The target is a PepSY domain-containing protein, possibly a single domain of it: MKTLTALFTAATLAFAANAAFAKDVQPDEVVKLVNAKTIKSLDELKAAAVAKHPGATVTDSELEDEYGRYIYKVELRDAQNVEWDVDLDAKTGEVLKDARDN

The starting binder is a nanobody (VHH) of 123 residues: QVQLVETGGGLVQAGGSLRLSCVASGGGGRIYIDGWFRQAPGKERDFVAGIDRSDGSTYYQDSVKGRFTISRDNAKNTVYLQMNSLKPEDTAVYYCKAKQYFAGGYYYKERVWGRGTLVTVSS

Computed backbone of the complex, before any changes:
């Protein structure tokens, strides 16, 4: 009889903040990007985020520039007071992340 | 280390008004105060109002729409919550929230909370 024992050592550092190595986009630049059609309108992107969690309230958002890729990050709070983070590709509207924020 | 300080809380009769202020002090990096939350006894902290950095949009919990107004004075780096037509169910500790940004165009965002200010609305 042979017993195989696998020891998994995972050094997991849990960080309380959602860190991103990206530059925040200033409000005047956001307007330029929307007007140039480089990204979708923020209202359209917010609506796409809310569609993932119908009835949730937008509580914050932020546009980030990840080396020329624009990521629109939306914070939502649903009727059960659960916070959701929805990240969208700001050019296409594709949902890249939809995660509960504990 | 950054600190957010709320002021303007107190005891007020139903139907009355209060104006809360939030000021950031200390710490490094860039601080953007972006919202108000409240915590009633025995409840979780709940969203009240927010102001979006990206486009200046304001957001409100449904129960406070039309009664509360969030505003920002950039010259003073101060965010306000004007609370009108107060009801006993508005009784809570009110907290402001900010985002803290670090490191020269690339950053680690951190959520920062204030100490809280008590609002008591008597019937």
């Amino acid at each position: 009889m042979k017993t195989l024992t696998a020891l998994f050592t995972a050094a997991t550092l849990a960080f309380a903040a959602n860190a991103a190595f990206a530059k925040d986009v200033q409000p005047d630049e956001v307007v330029k990007l929307v007007n140039a059609k480089t990204i979708k309108s923020l209202d359209e992107l917010k609506a796409a985020a809310v569609a993932k969690h119908p009835g949730a309230t937008v509580t914050d958002s932020e546009l980030e520039d990840e080396y020329g890729r624009y990521i629109y990050k939306v914070e939502l709070r649903d009727a059960q007071n659960v916070e959701w983070d929805v990240d969208l590709d700001a050019k296409t509207g594709e949902v890249l992340k939809d995660a509960r924020d504990n | 280390q950054v600190q957010l300080v709320e002021t303007g809380g107190g005891l007020v009769q139903a139907g009355g008004s209060l104006r809360l202020s939030c000021v950031a002090s200390g710490g490094g990096g860039r601080i953007y105060i972006d919202g108000w939350f409240r915590q009633a006894p025995g409840k979780e902290r709940d969203f009240v109002a927010g102001i979006d950095r990206s486009d200046g949009s304001t957001y409100y919990q449904d129960s406070v729409k039309g009664r509360f107004t969030i505003s920002r004075d950039n010259a003073k780096n101060t965010v306000y919550l004007q609370m009108n037509s107060l009801k006993p169910e508005d009784t809570a500790v009110y907290y402001c929230k900010a985002k803290q940004y670090f490191a020269g165009g690339y950053y680690y965002k951190e959520r920062v909370w204030g100490r809280g200010t008590l609002v008591t609305v008597s019937s």

The site combines a strand running from target T57 to L63, nearby E75 and E83, a loop around D24, and helical residues including L42 and K46. It is largely acidic, and the nanobody meets it with all three CDR loops and some framework. Residues are numbered sequentially along each chain, not by an antibody scheme.

All structures here are modelled, and every effect on binding is a computed judgment of the predicted interface, not a measurement. Each step mutates the incumbent, the best design so far, and is compared with it.

What does E110Y, in the binder's CDR3, do to the starting design? It is expected to reduce affinity sharply. E110 has no steady contact with the target, yet with tyrosine there the model cannot place the binder reliably. The contacts do not explain the loss, and the starting design stays.

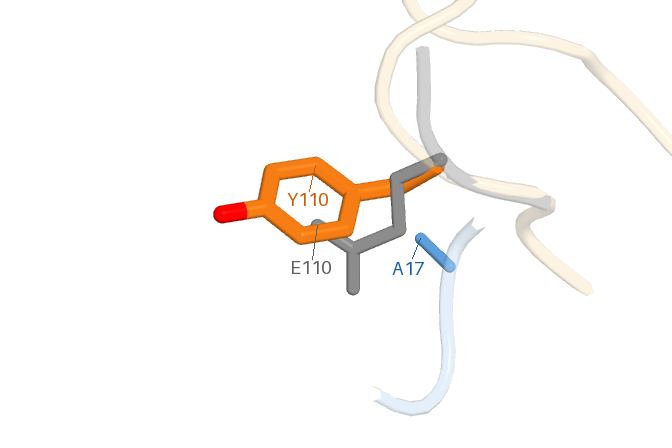
E110Y laid onto the earlier pose near target A17, with the old side chain gray, the new one orange and target residues blue, as in all the close-ups. These views use one predicted model apiece and draw its polar contacts as dashes; the description keeps to bonds found in a majority of the models.

How does D52H in CDR2 fare? Predicted affinity falls steeply, and the mutation is dropped. Binder D52 rests against target S61 and hydrogen-bonds to it, though it also lies close to the like charge of target D60. Histidine would remove that repulsion, but no dependable complex emerges. The fit against S61 may matter more than the charge.

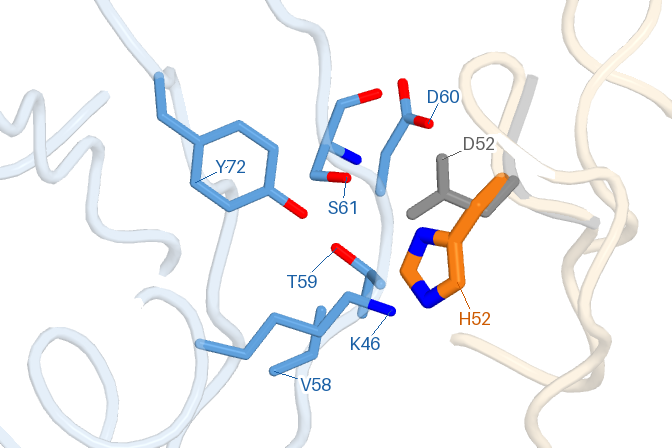
D52H laid onto the earlier pose, with target residues including T59, D60 and S61.

And if the mutation is D52Y? This too is expected to reduce affinity greatly, leaving the incumbent in place. Tyrosine can form hydrogen bonds, but its hydroxyl lies far beyond the reach of aspartate, and the binding mode becomes uncertain. Both ring substitutions suggest that the spot beside target S61 suits a short polar side chain.

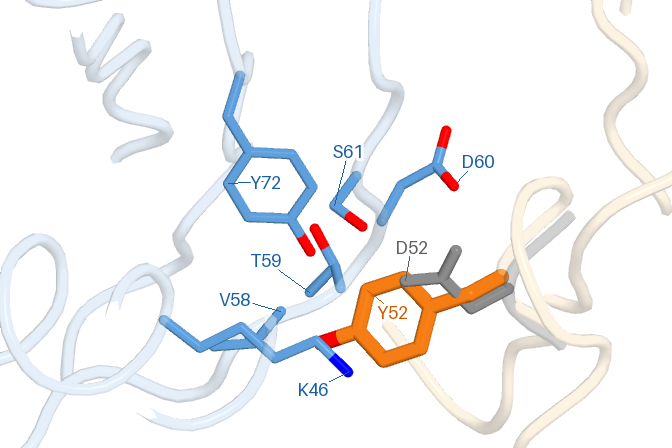
D52Y laid onto the earlier pose, with target K46, V58, D60 and S61 among the residues drawn.

What happens when Y106F and E110Y are made together in CDR3? The pair brings a large predicted loss and is discarded. Binder Y106 only grazes target F21, A22, K23 and Y67, and phenylalanine removes just its hydroxyl, but the variant has no trustworthy pose. Since E110Y does the same alone, little can be inferred about Y106F.

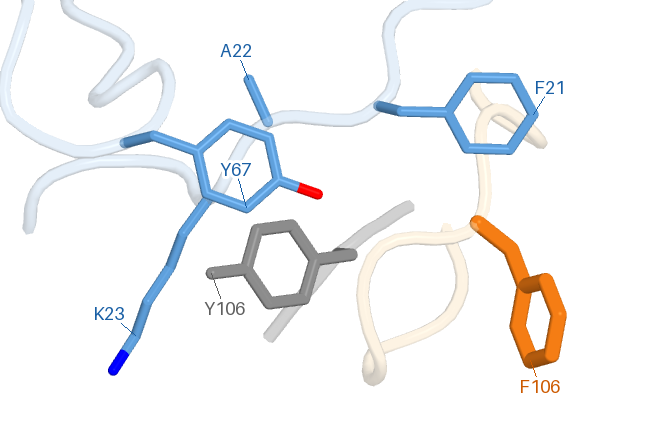
Y106F laid onto the earlier pose beside target F21, A22, K23 and Y67.

How does the design respond to D52E with R111N? Affinity is expected to drop far below the incumbent's. Glutamate keeps the charge of binder D52 but lengthens the side chain next to target S61. In CDR3, asparagine removes the positive charge with which R111 forms salt bridges to target E75, E83 and D101. Either change could explain why no convincing complex forms, and neither is kept.

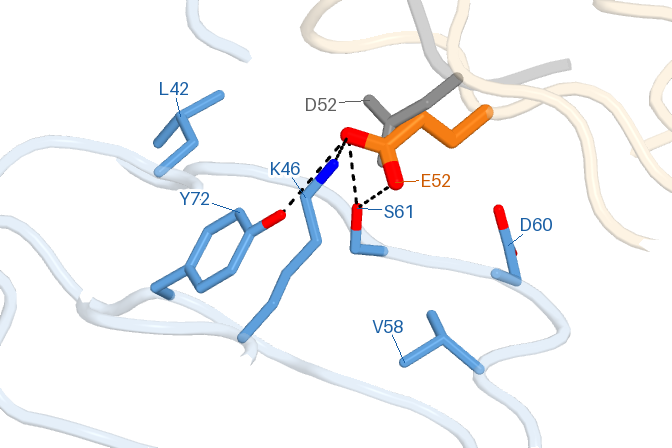
D52E with target residues including K46, D60, S61 and Y72.

What is the effect of Y106R? Predicted affinity is about unchanged, so the incumbent stays. The arginine merely brushes target A20, much as the tyrosine brushed the neighboring loop. Elsewhere, binder R53 and S54 gain hydrogen bonds to the target's backbone, while the S57 bond to target K46 and the K99 salt bridge to target E62 disappear. Even on an acidic target, a positive charge seems to add little without a partner in reach.

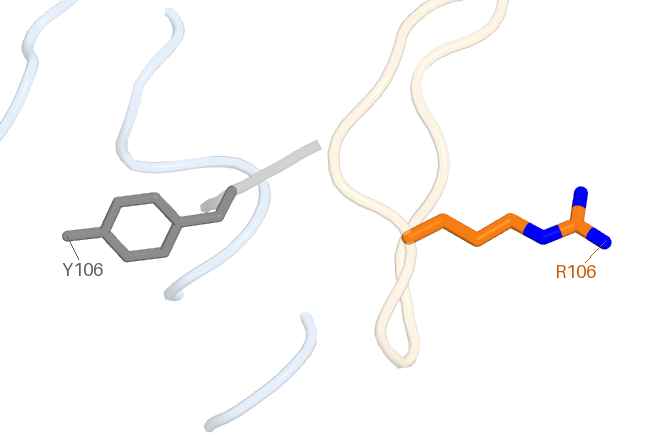
Y106R with the old binder laid onto the new pose, where no target residue is close enough to be drawn.

What follows from combining D52A and Y107S? A severe reduction in affinity is predicted, and both are set aside. Alanine cannot keep the hydrogen bond from binder position 52 to target S61. Serine removes the CDR3 ring that lies along target A22, K23 and D24 and hydrogen-bonds to E62 and E64. The model finds no settled arrangement, and the blame cannot be divided between the two.

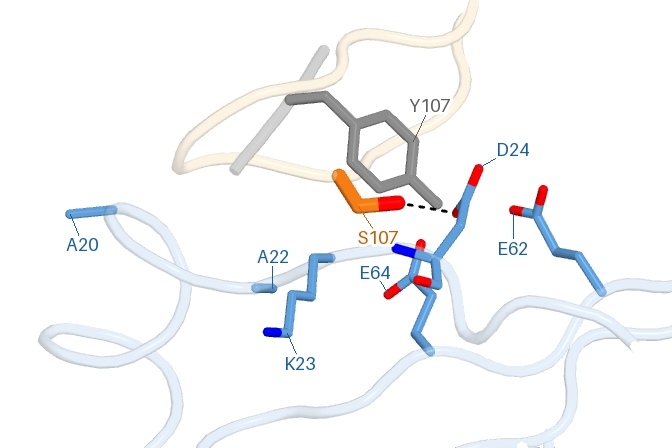
Y107S with target residues including A22, K23, D24, E62 and E64.

What does S54Y do in CDR2? It is expected to enhance affinity, and the variant becomes the incumbent. Binder S54 offers only a hydrogen bond to the backbone of target L63. Tyrosine keeps that bond and lays its ring against target P27, V30, L42, E62 and L63. Covering this mostly hydrophobic patch is the likely source of the gain. Binder K97 also gains a salt bridge to target D60, while K109 loses one to E62.

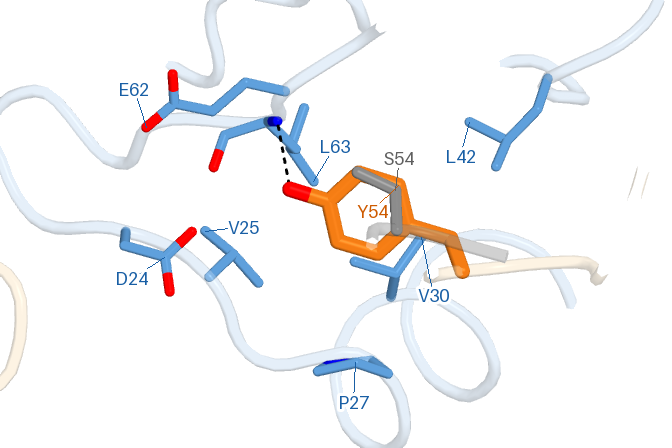
S54Y with target residues including P27, V30, L42, E62 and L63.

How does the neighboring mutation D55S turn out? Computed affinity drops heavily, so D55 stays. This binder aspartate touches target L42 and forms a salt bridge with K46, despite lying near the like charge of D43. With serine, the binder's placement is no longer dependable. The attraction to K46 apparently outweighs any repulsion from D43.

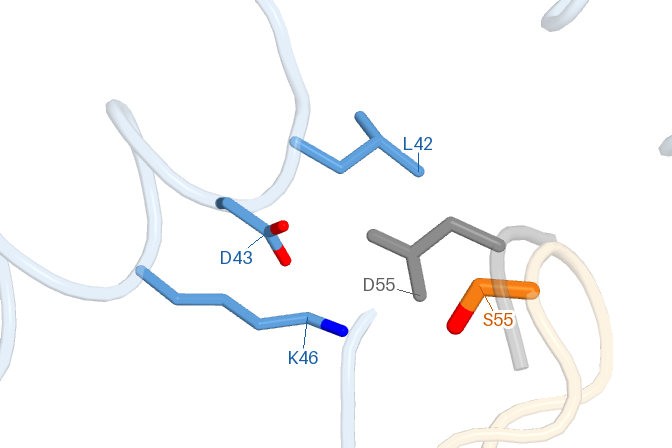
D55S beside target L42, D43 and K46.

What comes of Y54T together with R111L? The pair is expected to weaken binding greatly and is not carried forward. Threonine is too small to cover the target's P27, V30 and L42 as the tyrosine does, and leucine cannot pair with E75, E83 or D101. No reliable pose remains. The starting design manages with a small residue at binder position 54, which casts suspicion on R111L, but this step does not isolate it.

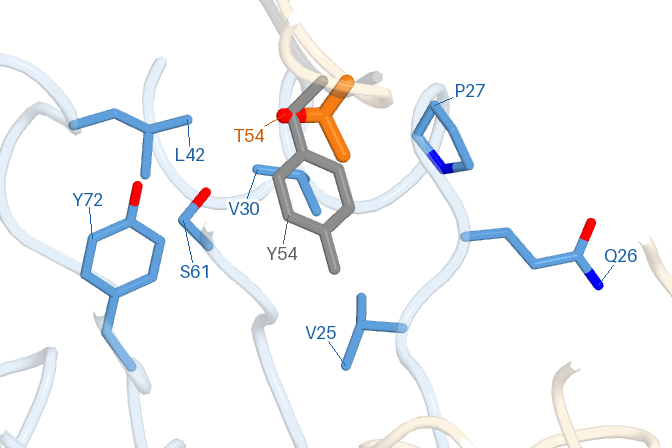
Y54T laid onto the earlier pose, with target P27, V30, L42 and Y72 among the residues drawn.

What is the result of D34N in CDR1? Predicted affinity rises, making this the new incumbent. Binder D34 sits near target D60, acid against acid. Asparagine is nearly the same shape but neutral, and it hydrogen-bonds to D60, so a repulsion plausibly becomes an attraction. Binder R53 now also touches target P27, and Y54 reaches Y72. The gain comes despite lost salt bridges from binder K97 to target D60 and from R111 to E75.

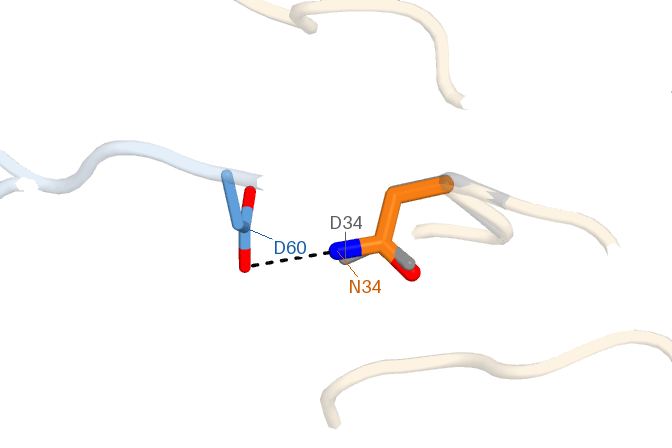
D34N beside target D60.

How does Y101N in CDR3 compare? It is expected to reduce affinity, and the incumbent stands. Binder Y101 lies against target D24 and E62 and hydrogen-bonds to E62, whereas asparagine offers only a hydrogen bond to D24. Binder K109 picks up salt bridges to both acids, but these do not appear to make up for the missing ring.

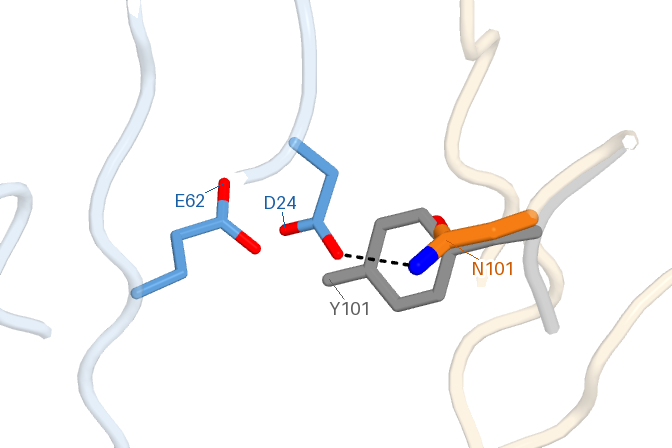
Y101N with target D24 and E62.

What does R53V in CDR2 change? Affinity is predicted to stay about level, and the mutation is not adopted. Valine gives up the salt bridge from binder R53 to target D24 but still touches P27. The pose shifts: binder D46 and K97 gain salt bridges to target R77 and D60 respectively, while K97 loses target E75 and Y101 loses E62. The arginine's salt bridge thus seems replaceable when other contacts can rearrange.

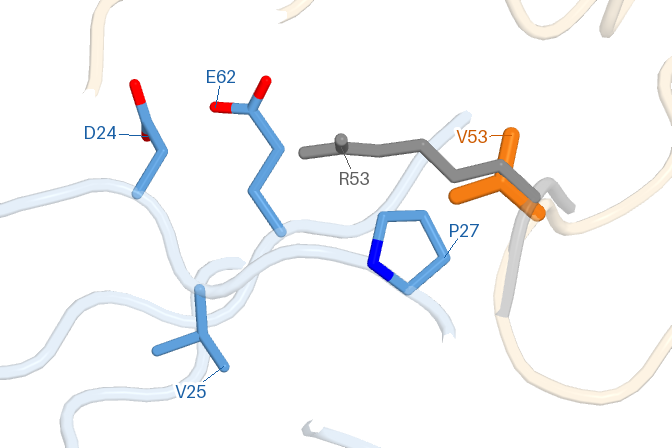
R53V with target D24, V25, P27 and E62.

What happens with N34R and Y59E together? The combination lowers predicted affinity and is dropped. Binder R34 forms salt bridges with target D60 and E62 and a hydrogen bond to the backbone of S61. In CDR2, however, Y59 gives up its hydrogen bond to target K46 and its packing on K46 and T59. The glutamate touches only T57 and V58, without pairing with K46. Binder Y54 also loses target Y72, and D55 loses L42. The cost could come from the missing ring or from the bulky arginine disturbing the fit.

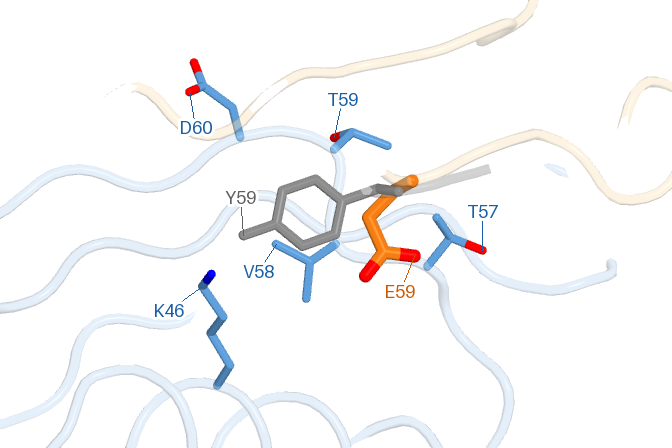
Y59E with target K46, T57, V58, T59 and D60.

What does I33S in CDR1 do when paired with E110Y? Together they are expected to enhance affinity, and both pass into the new incumbent. Neither S33 nor Y110 makes steady contact with the target, though removing binder E110 ends its proximity to the like charge of target E75. The pose shifts, giving salt bridges from binder R53 to target E62 and from K97 to D60, plus a hydrogen bond from Y54 to E62. Binder R30 leaves target Q26, and Y106 leaves A22 and K23.

The effect looks indirect, and neither mutation can be credited alone. E110Y is strongly unfavorable in the starting design, so its predicted effect appears to depend on I33S, the mutations already adopted, or both.

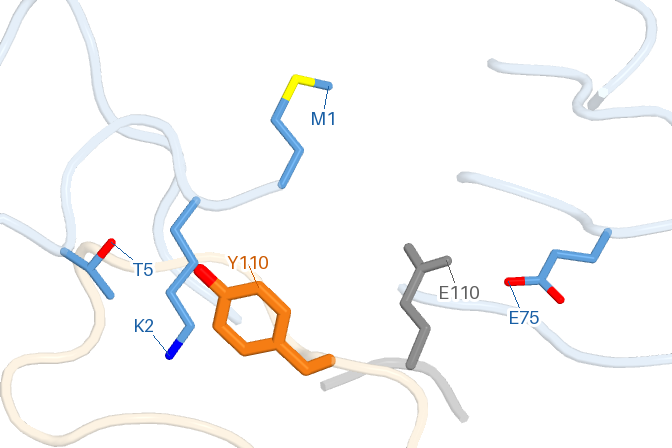
E110Y with target M1, K2, T5 and E75.

How do Y101N and Y106F fare as a pair? A reduction in affinity is expected, so neither is kept. Binder N101 touches and hydrogen-bonds to target D24 but loses E62, while the ring at 106 moves from target F21 to A20. Binder Y54 also loses its hydrogen bond to E62. The result agrees with Y101N alone, leaving the contribution of Y106F unclear.

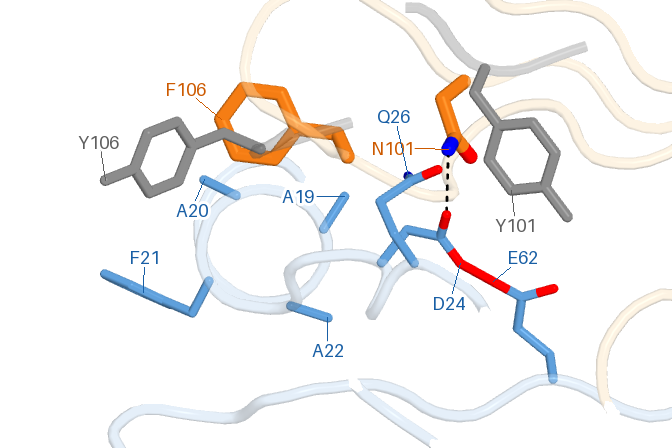
Y101N and Y106F with target residues including A20, F21, D24 and E62.

What is the effect of G105D in CDR3? Predicted affinity is essentially the same, and the incumbent remains. Neither glycine nor aspartate has a steady target contact here, so the added charge probably lies too far from the target's acids to matter.

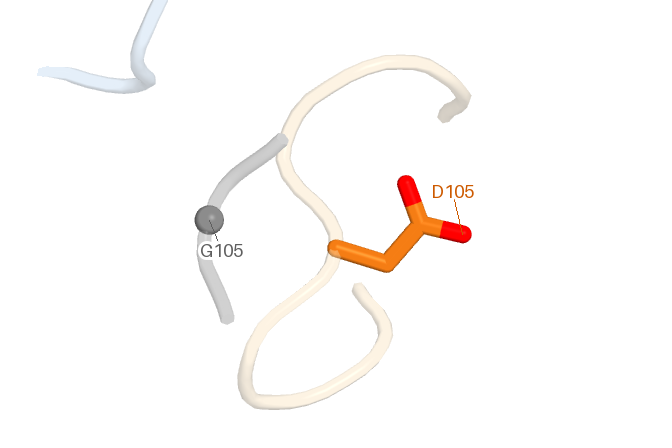
G105D with the old binder laid onto the new pose, where no target residue is close enough to be drawn.

The best design overall carries I33S, D34N, S54Y and E110Y. Its interface is modelled with confidence, and it is expected to bind far better than the starting nanobody, although whether it really binds is unknown.

Its sequence is: QVQLVETGGGLVQAGGSLRLSCVASGGGGRIYSNGWFRQAPGKERDFVAGIDRYDGSTYYQDSVKGRFTISRDNAKNTVYLQMNSLKPEDTAVYYCKAKQYFAGGYYYKYRVWGRGTLVTVSS

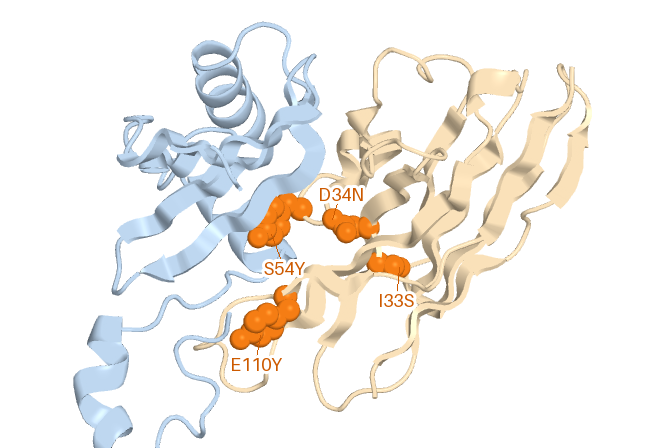
The whole final complex, with the target pale blue, the binder pale orange and the side chains that differ from the start as orange spheres.

What does this target want from a binder? The predictions favor an aromatic ring at binder position 54, covering the target's P27, V30, L42, L63 and Y72, and a tyrosine at 101 against D24 and E62. They favor a neutral hydrogen-bonding side chain at 34, facing target D60, and aspartates at 52 and 55, meeting target S61 and K46 respectively. Binder Y59 lies along target K46, V58 and T59, while K97, K99, K109 and R111 supply positive charge to D60, E62, E75 and E83. These look worth keeping, though Y59 and R111 are only changed alongside other residues and the lysines are untested.

The predictions argue against rings at binder position 52, serine at 55, asparagine at 101 and an acid at 34. Positions 53, 105 and 106 tolerate the single mutations tried, without gain. Residues with no steady contact, such as 33 and 110, can still matter, so a mutation there is best judged in the design that will carry it.